The target is an OB domain-containing protein from Thermofilum.

Target sequence: MQENSDTREIYLDCFLKIYPWEIKTNNVKRGTNIFVKIQLGNIILYSRKVSLAGRVKEIYKGEKFTDILLEAKEDVVPLRLWPEKQHLLDVKNIEENSFLKAFGTLREDRDGNIYVSVLALSRIPENHIESFYTSVGEDRKFFERFLKNNNTGVS

Starting minibinder sequence: NELSEEEKIKIIKSSLKSMGQVDFRESYEAENGIEEGDEDELAREVLEFLRKIFNMKDVKEEVVKEVIKELR

The two are predicted to dock like this:
Amino acid sequence: MQENSDTREIYLDCFLKIYPWEIKTNNVKRGTNIFVKIQLGNIILYSRKVSLAGRVKEIYKGEKFTDILLEAKEDVVPLRLWPEKQHLLDVKNIEENSFLKAFGTLREDRDGNIYVSVLALSRIPENHIESFYTSVGEDRKFFERFLKNNNTGVS
Amino acid sequence: NELSEEEKIKIIKSSLKSMGQVDFRESYEAENGIEEGDEDELAREVLEFLRKIFNMKDVKEEVVKEVIKELR
């Protein structure tokens, strides 16, 4: 009932700010692409590009790539640095307990686990992690409130 | 659409923040030594976002560019 009532689906090509759990609980696969799915009233946003903030919990350097396990809001998100991005560890002086903002695309490994393929990283102050997610919440509430007001039947 | 100019600007700012494009470009440009980004492309991305989400079709590209400059 709810899904076929005036729902608009919108695919974006931007680094959408998301909560970490949405990667696991709010995704859809379309071929090899993984999209996060964000409900805003009668609109559903899809994006395969995301941005997140968190603390580096662990760094695993492998032969083919490096994984940074980013701890964010009690979840852990694997950030994958493919060879062309591995230099970011040294250039940005990234180590365990560093605080990061990350931008990347959602990908699925051979075991079905979702990771973020890193396109860019920034070091941030620790207190920016909380404000990042406060901002996510405030923006979501603003959009939902605005969209509900426009759907009250007032022209 | 019954929005004031002030409300339109607020929506544009919230959209830019939520999209993450400004922050991404700053990080990416620094990492790759790029001194100038493509502001026209960014403005078009924001206009598409505004059109799709808010049905805001009367926003000028110049207004979006000015907001982008304020946020940088």

All structures and binding effects here are computational predictions, not laboratory measurements.

How does the starting binder respond to D23E, in its second helix?

Prediction: The candidate scores above the start and becomes the incumbent, the best design so far. Like D23, E23 forms a salt bridge with target K101 and packs against target F103, so the longer acid may simply fit better. Elsewhere, binder F49 and I53 gain packing around target I10, L12 and C14, while binder L3 and I11 lose some, leaving the source of the gain uncertain.

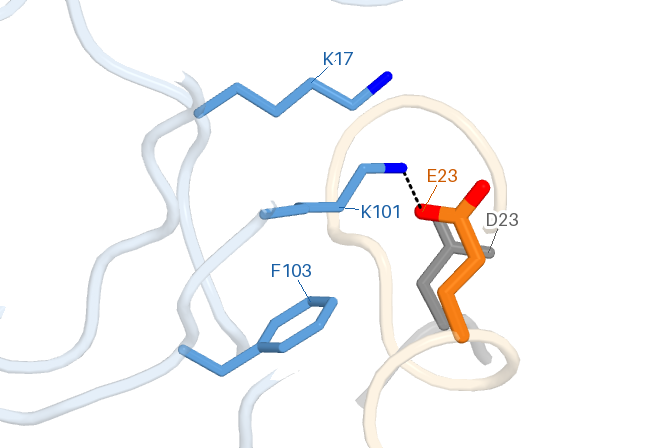
D23E near target K17, K101 and F103, with the old side chain gray, the new one orange and target residues blue. Dashes in these pictures mark polar contacts in a single prediction; only those that persist from model to model count as bonds in the text.

What follows from E23K/A30P/F54Y, spanning the second and third helices?

Prediction: Together the edits are deleterious, and the incumbent stays. The binder adopts a different pose. K23 gives up target K101 and F103 for a hydrogen bond to target N150, and Y54 leaves target F142, F143, F146 and L147 for target F15 and F103. Position 30 makes no stable contact either way. Charge reversal, a helix-disrupting proline and an added hydroxyl could each contribute.

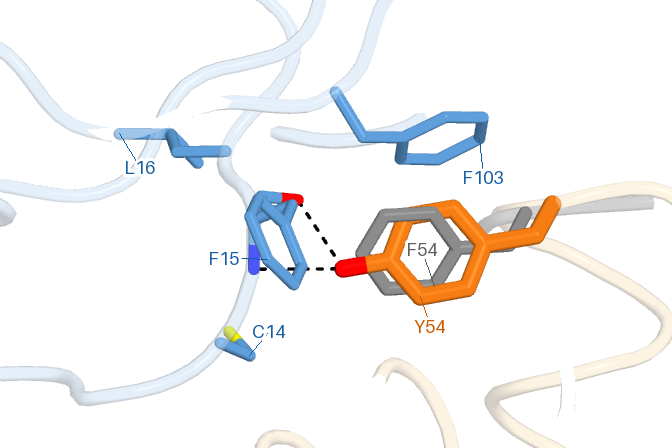
F54Y near target C14, F15, L16 and F103, with the old binder laid onto the new pose.

How does L3F/S18A, in the N-terminal loop and first helix, compare with the incumbent?

Prediction: It scores above the incumbent and replaces it. L3 has no lasting contact, whereas F3 reaches target F146 and N150. A18 keeps the serine's packing against target D139 and F143. An added ring and a less polar, helix-favoring residue both plausibly suit this aromatic surface, but their effects cannot be separated.

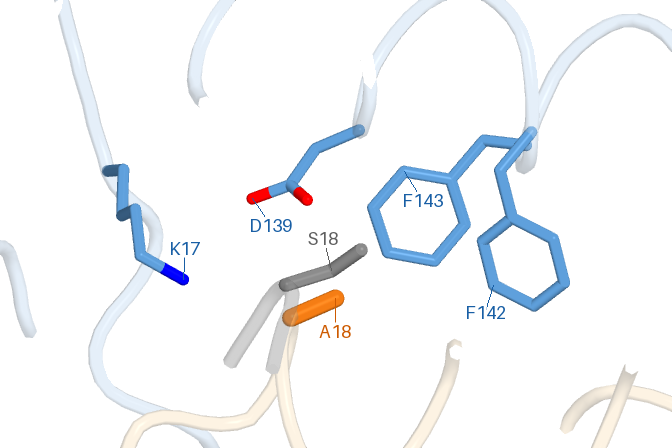
S18A with target K17, D139, F142 and F143.

What is the effect of S14L/S27E/I53V, one edit in each of the first three helices?

Prediction: The combination is beneficial, and all three edits carry forward. L14 offers target F142 more hydrocarbon than serine does. Where S27 hydrogen-bonds to target S122, E27 packs against it and forms a salt bridge with target K92. The smaller V53 keeps target L147 but loses target I10 and L12 in this model. Nonpolar packing and charge pairing may outweigh that loss, though no edit is isolated.

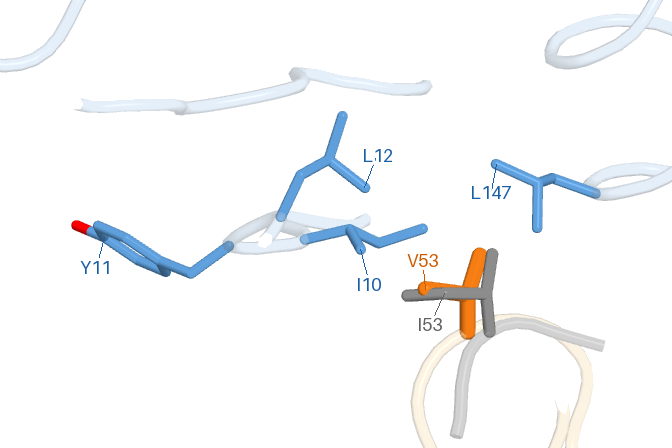
I53V with target I10, Y11, L12 and L147.

And if the first helix then takes L14F?

Prediction: This candidate scores below the incumbent and is dropped. L14 touches target F142, while F14 spreads across target D139, F142 and F143. Binder A18 loses those same residues, suggesting that the ring crowds out its neighbor on the helix.

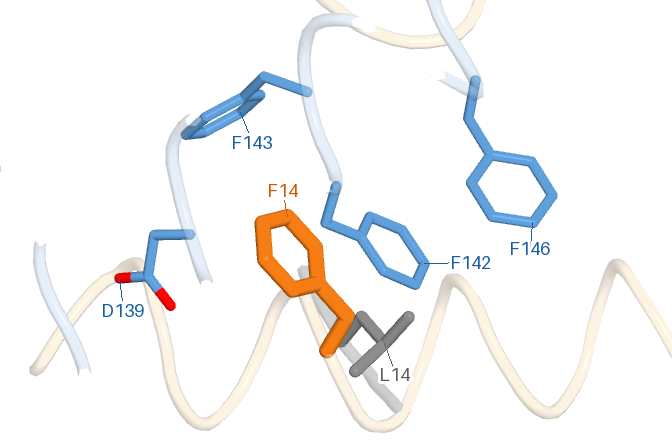
L14F with target D139, F142, F143 and F146.

What does F54Y do alone, in the third helix?

Prediction: It is strongly deleterious, so F54 stays. Phenylalanine packs against target F142, F146 and L147. Tyrosine keeps the two rings and adds target F143, but loses target L147, as does binder V53. A likely explanation is that this nonpolar patch accommodates a hydroxyl poorly.

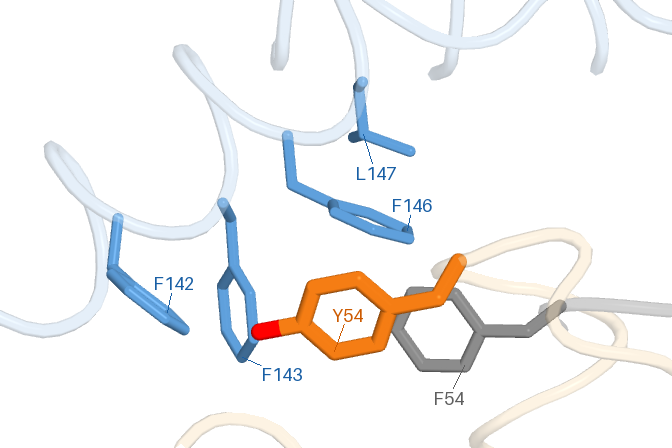
F54Y with target F142, F143, F146 and L147.

Where does E2Q/F24H, in the N-terminal loop and second helix, leave the design?

Prediction: It scores far below the incumbent and is discarded. F24 nestles against target F15, F103, L119 and A120, but H24 meets target H128 instead, and the pose shifts. E2 only grazes target T152, and Q2 has no stable contact. Losing the hydrophobic anchor at position 24 is the likelier cause, although the edits are not tested apart.

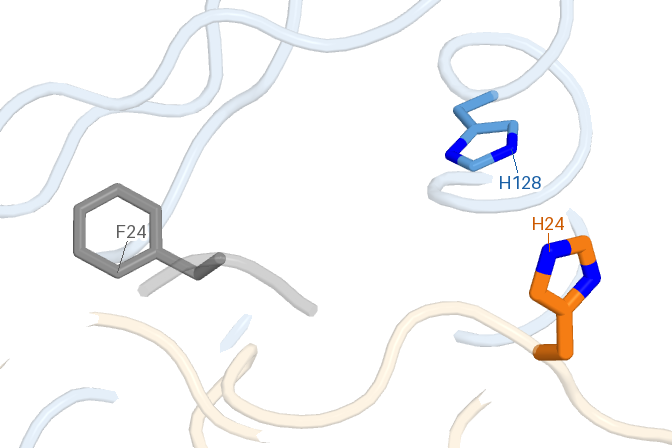
F24H near target H128, with the old binder laid onto the new pose.

How does the third helix respond to F54H?

Prediction: The edit is strongly deleterious and is not kept. F54 rests on target F142, F146 and L147, whereas with histidine the binder cannot be placed reliably, so no new contacts can be assigned. Taken with F54Y, this suggests that the site needs a nonpolar side chain and that an aromatic ring alone is not enough.

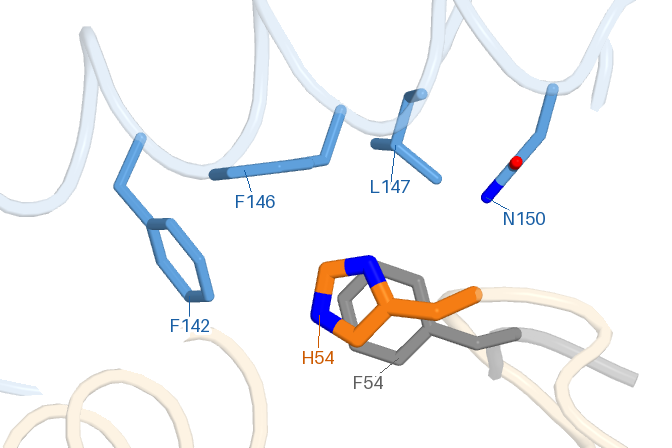
F54H with target F142, F146, L147 and N150.

What comes of L47K, also in the third helix?

Prediction: The candidate scores above the incumbent and takes its place. Neither leucine nor lysine makes a stable target contact here, so the contacts do not explain the gain.

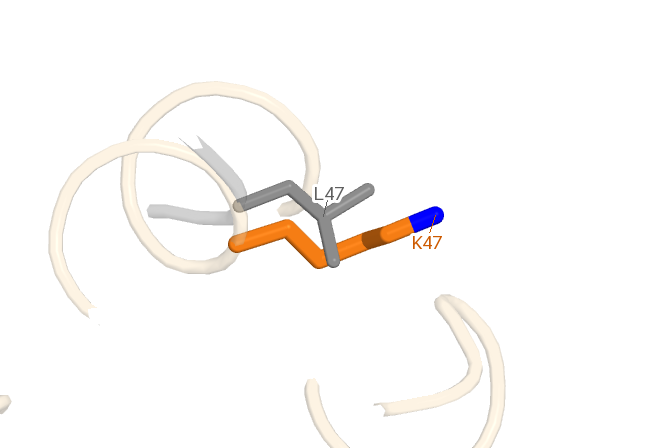
L47K, with no target residue close enough to be drawn.

How does Y28M, in the second helix, fare?

Prediction: It scores far below the incumbent, and Y28 remains. Both side chains only brush target K85, L119 and A120. With methionine, however, binder E27 loses its hydrogen bond to target S122, and binder E31 loses its packing on target A120. The rigid tyrosine may help seat this helix despite its slight direct contact.

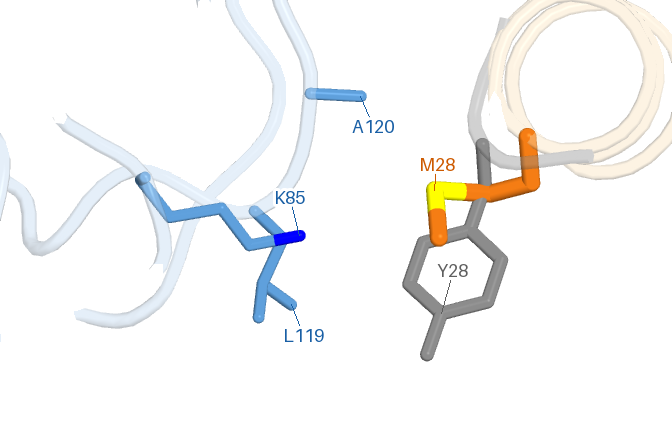
Y28M with target K85, L119 and A120.

What about reversing a charge in the first helix with K8E?

Prediction: The edit is neutral, and the incumbent stands. Neither residue engages the target steadily, which fits a position that tolerates either charge.

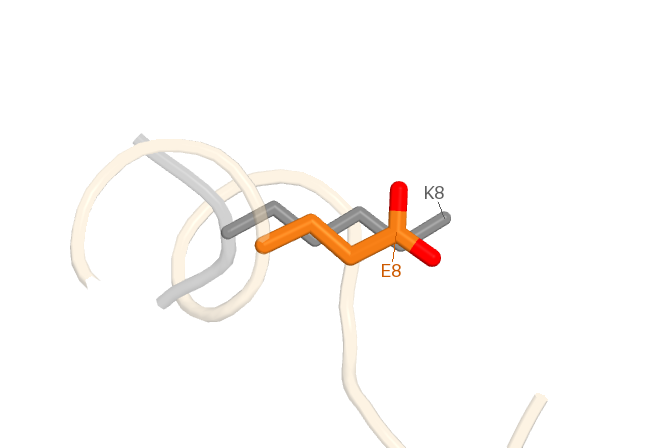
K8E, with no target residue near enough to show.

What happens with Y28M/E35S/G37D, which pairs the methionine with edits in the loop after the second helix?

Prediction: The set is deleterious, though less so than Y28M alone, and is left behind. Position 28 again only skims target K85, L119 and A120, and the loop positions make no stable contact before or after. Binder E27 gains packing on target A120 and L121, while binder E31 loses target A120 and its hydrogen bond to the target L121 backbone. The loop edits may soften the methionine's effect indirectly.

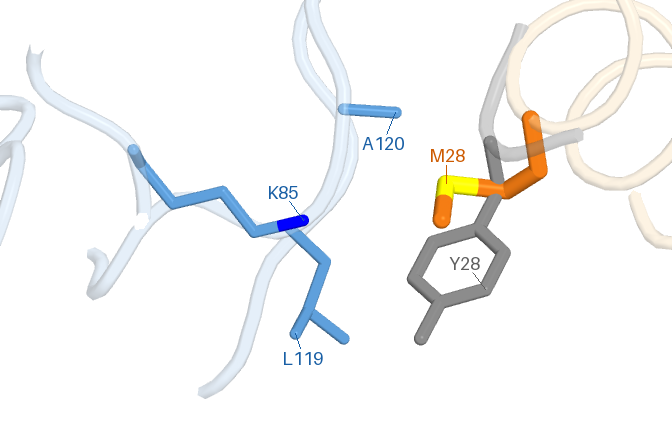
Y28M in the combined candidate, with target K85, L119 and A120.

How does K10E/E61K, in the first and fourth helices, compare?

Prediction: It scores about level with the incumbent and is not adopted. K10 lies near the like-charged target R145, whereas E10 forms a salt bridge with it and packs against target F146. Position 61 has no steady contact either way. The new charge pair brings no net gain, perhaps because it is exposed to water or because E61K offsets it.

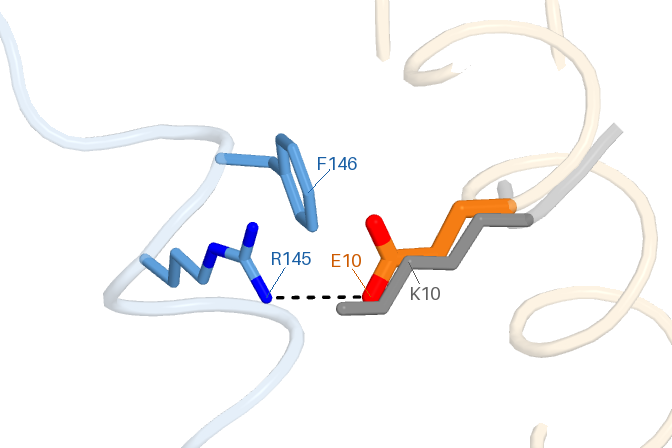
K10E with target R145 and F146.

What does G20V do in the turn between the first two helices?

Prediction: It is strongly deleterious, so glycine stays. G20 has only a glancing contact with target F103, yet with valine no dependable pose emerges. The turn may need backbone angles or tight clearance that a branched side chain cannot allow, especially as neighboring binder M19 hydrogen-bonds to the target F15 backbone.

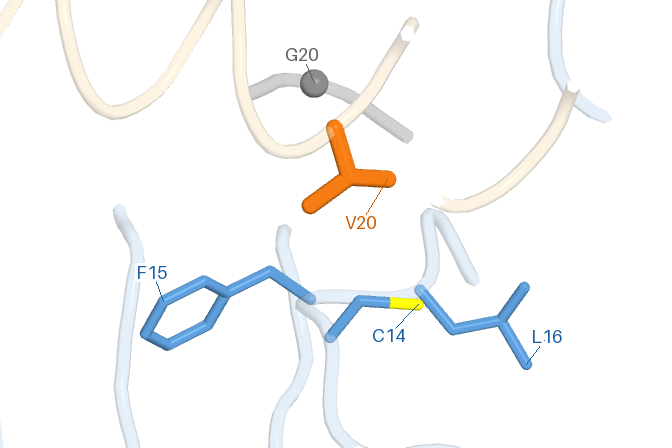
G20V with target C14, F15 and L16.

What is the effect of E27L, in the second helix?

Prediction: The candidate scores below the incumbent, which keeps E27. Glutamate forms a salt bridge with target K92 and a hydrogen bond with target S122. Leucine packs against target F103, A120 and S122 but can make neither polar bond. The added packing apparently does not repay their loss.

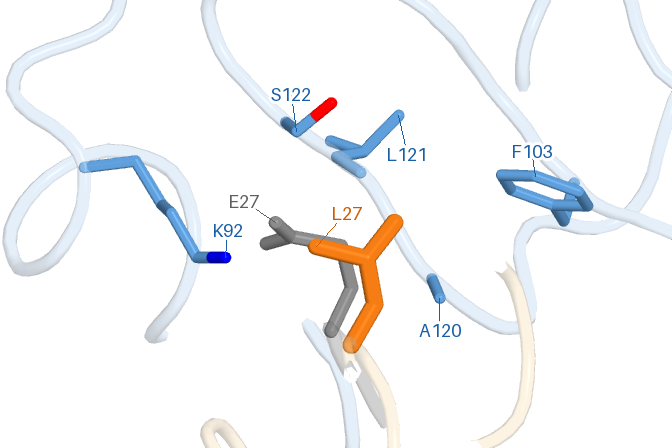
E27L with target K92, F103, A120, L121 and S122.

How does E23G, one turn earlier on that helix, fare?

Prediction: It scores far below the incumbent and is rejected. In the incumbent's model, E23 packs against target F103, without the earlier salt bridge to target K101. Glycine scarcely reaches the ring, and new contacts from binder Q21 to target C14 and F15 do not appear to compensate. Lost packing and a more flexible helix are both plausible causes.

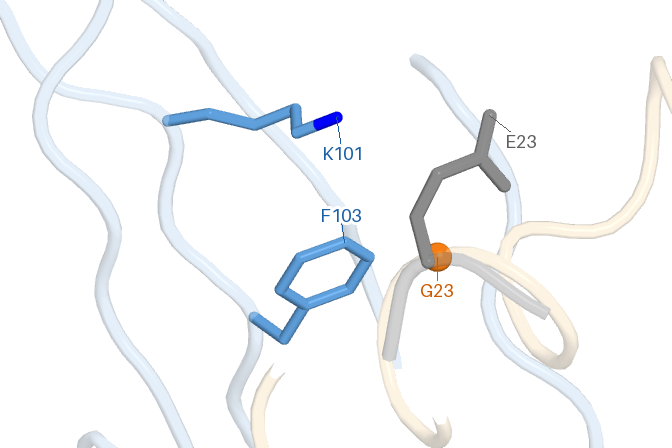
E23G with target K101 and F103.

The best design overall carries L3F/S14L/S18A/D23E/S27E/L47K/I53V. It scores far above the start, and its interface is predicted with confidence.

Final sequence: NEFSEEEKIKIIKLSLKAMGQVEFREEYEAENGIEEGDEDELAREVKEFLRKVFNMKDVKEEVVKEVIKELR

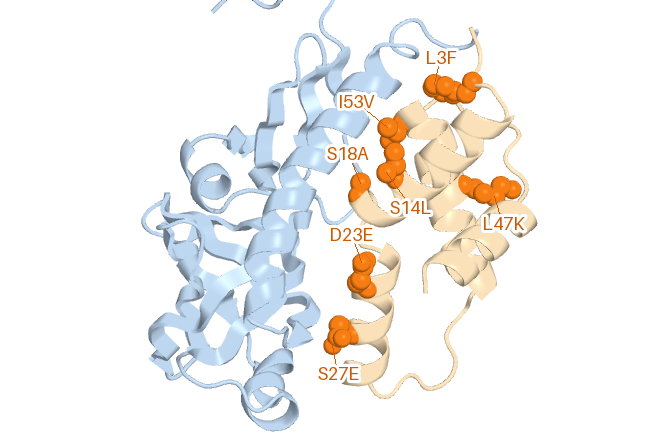
The whole final complex, with the target pale blue, the binder pale orange and side chains that differ from the start as orange spheres.

For this target, the predictions favor nonpolar side chains on two patches. The helical patch of target F142, F143, F146 and L147 takes binder F54, supported by F3, I11, L14 and A18. Binder F49 and V53 extend it toward target L12, with V53 again touching target I10 and L12 in the final model. The other patch, target F15, F103, L119 and A120, takes binder F24.

Around these patches, the favored design has glutamates at binder position 23, against target F103, and at positions 27 and 31, paired with target K92. It keeps Y28 beside them and G20 in the turn, next to the backbone hydrogen bond between binder M19 and target F15. Lysine is preferred to leucine at binder position 47, for reasons the contacts do not reveal.

The predictions argue against polar rings at binder position 54 and probably 24, phenylalanine at 14, valine at 20, glycine at 23, leucine at 27 and methionine at 28. Extra packing is not favored when it displaces a neighbor or sacrifices a well-placed polar bond.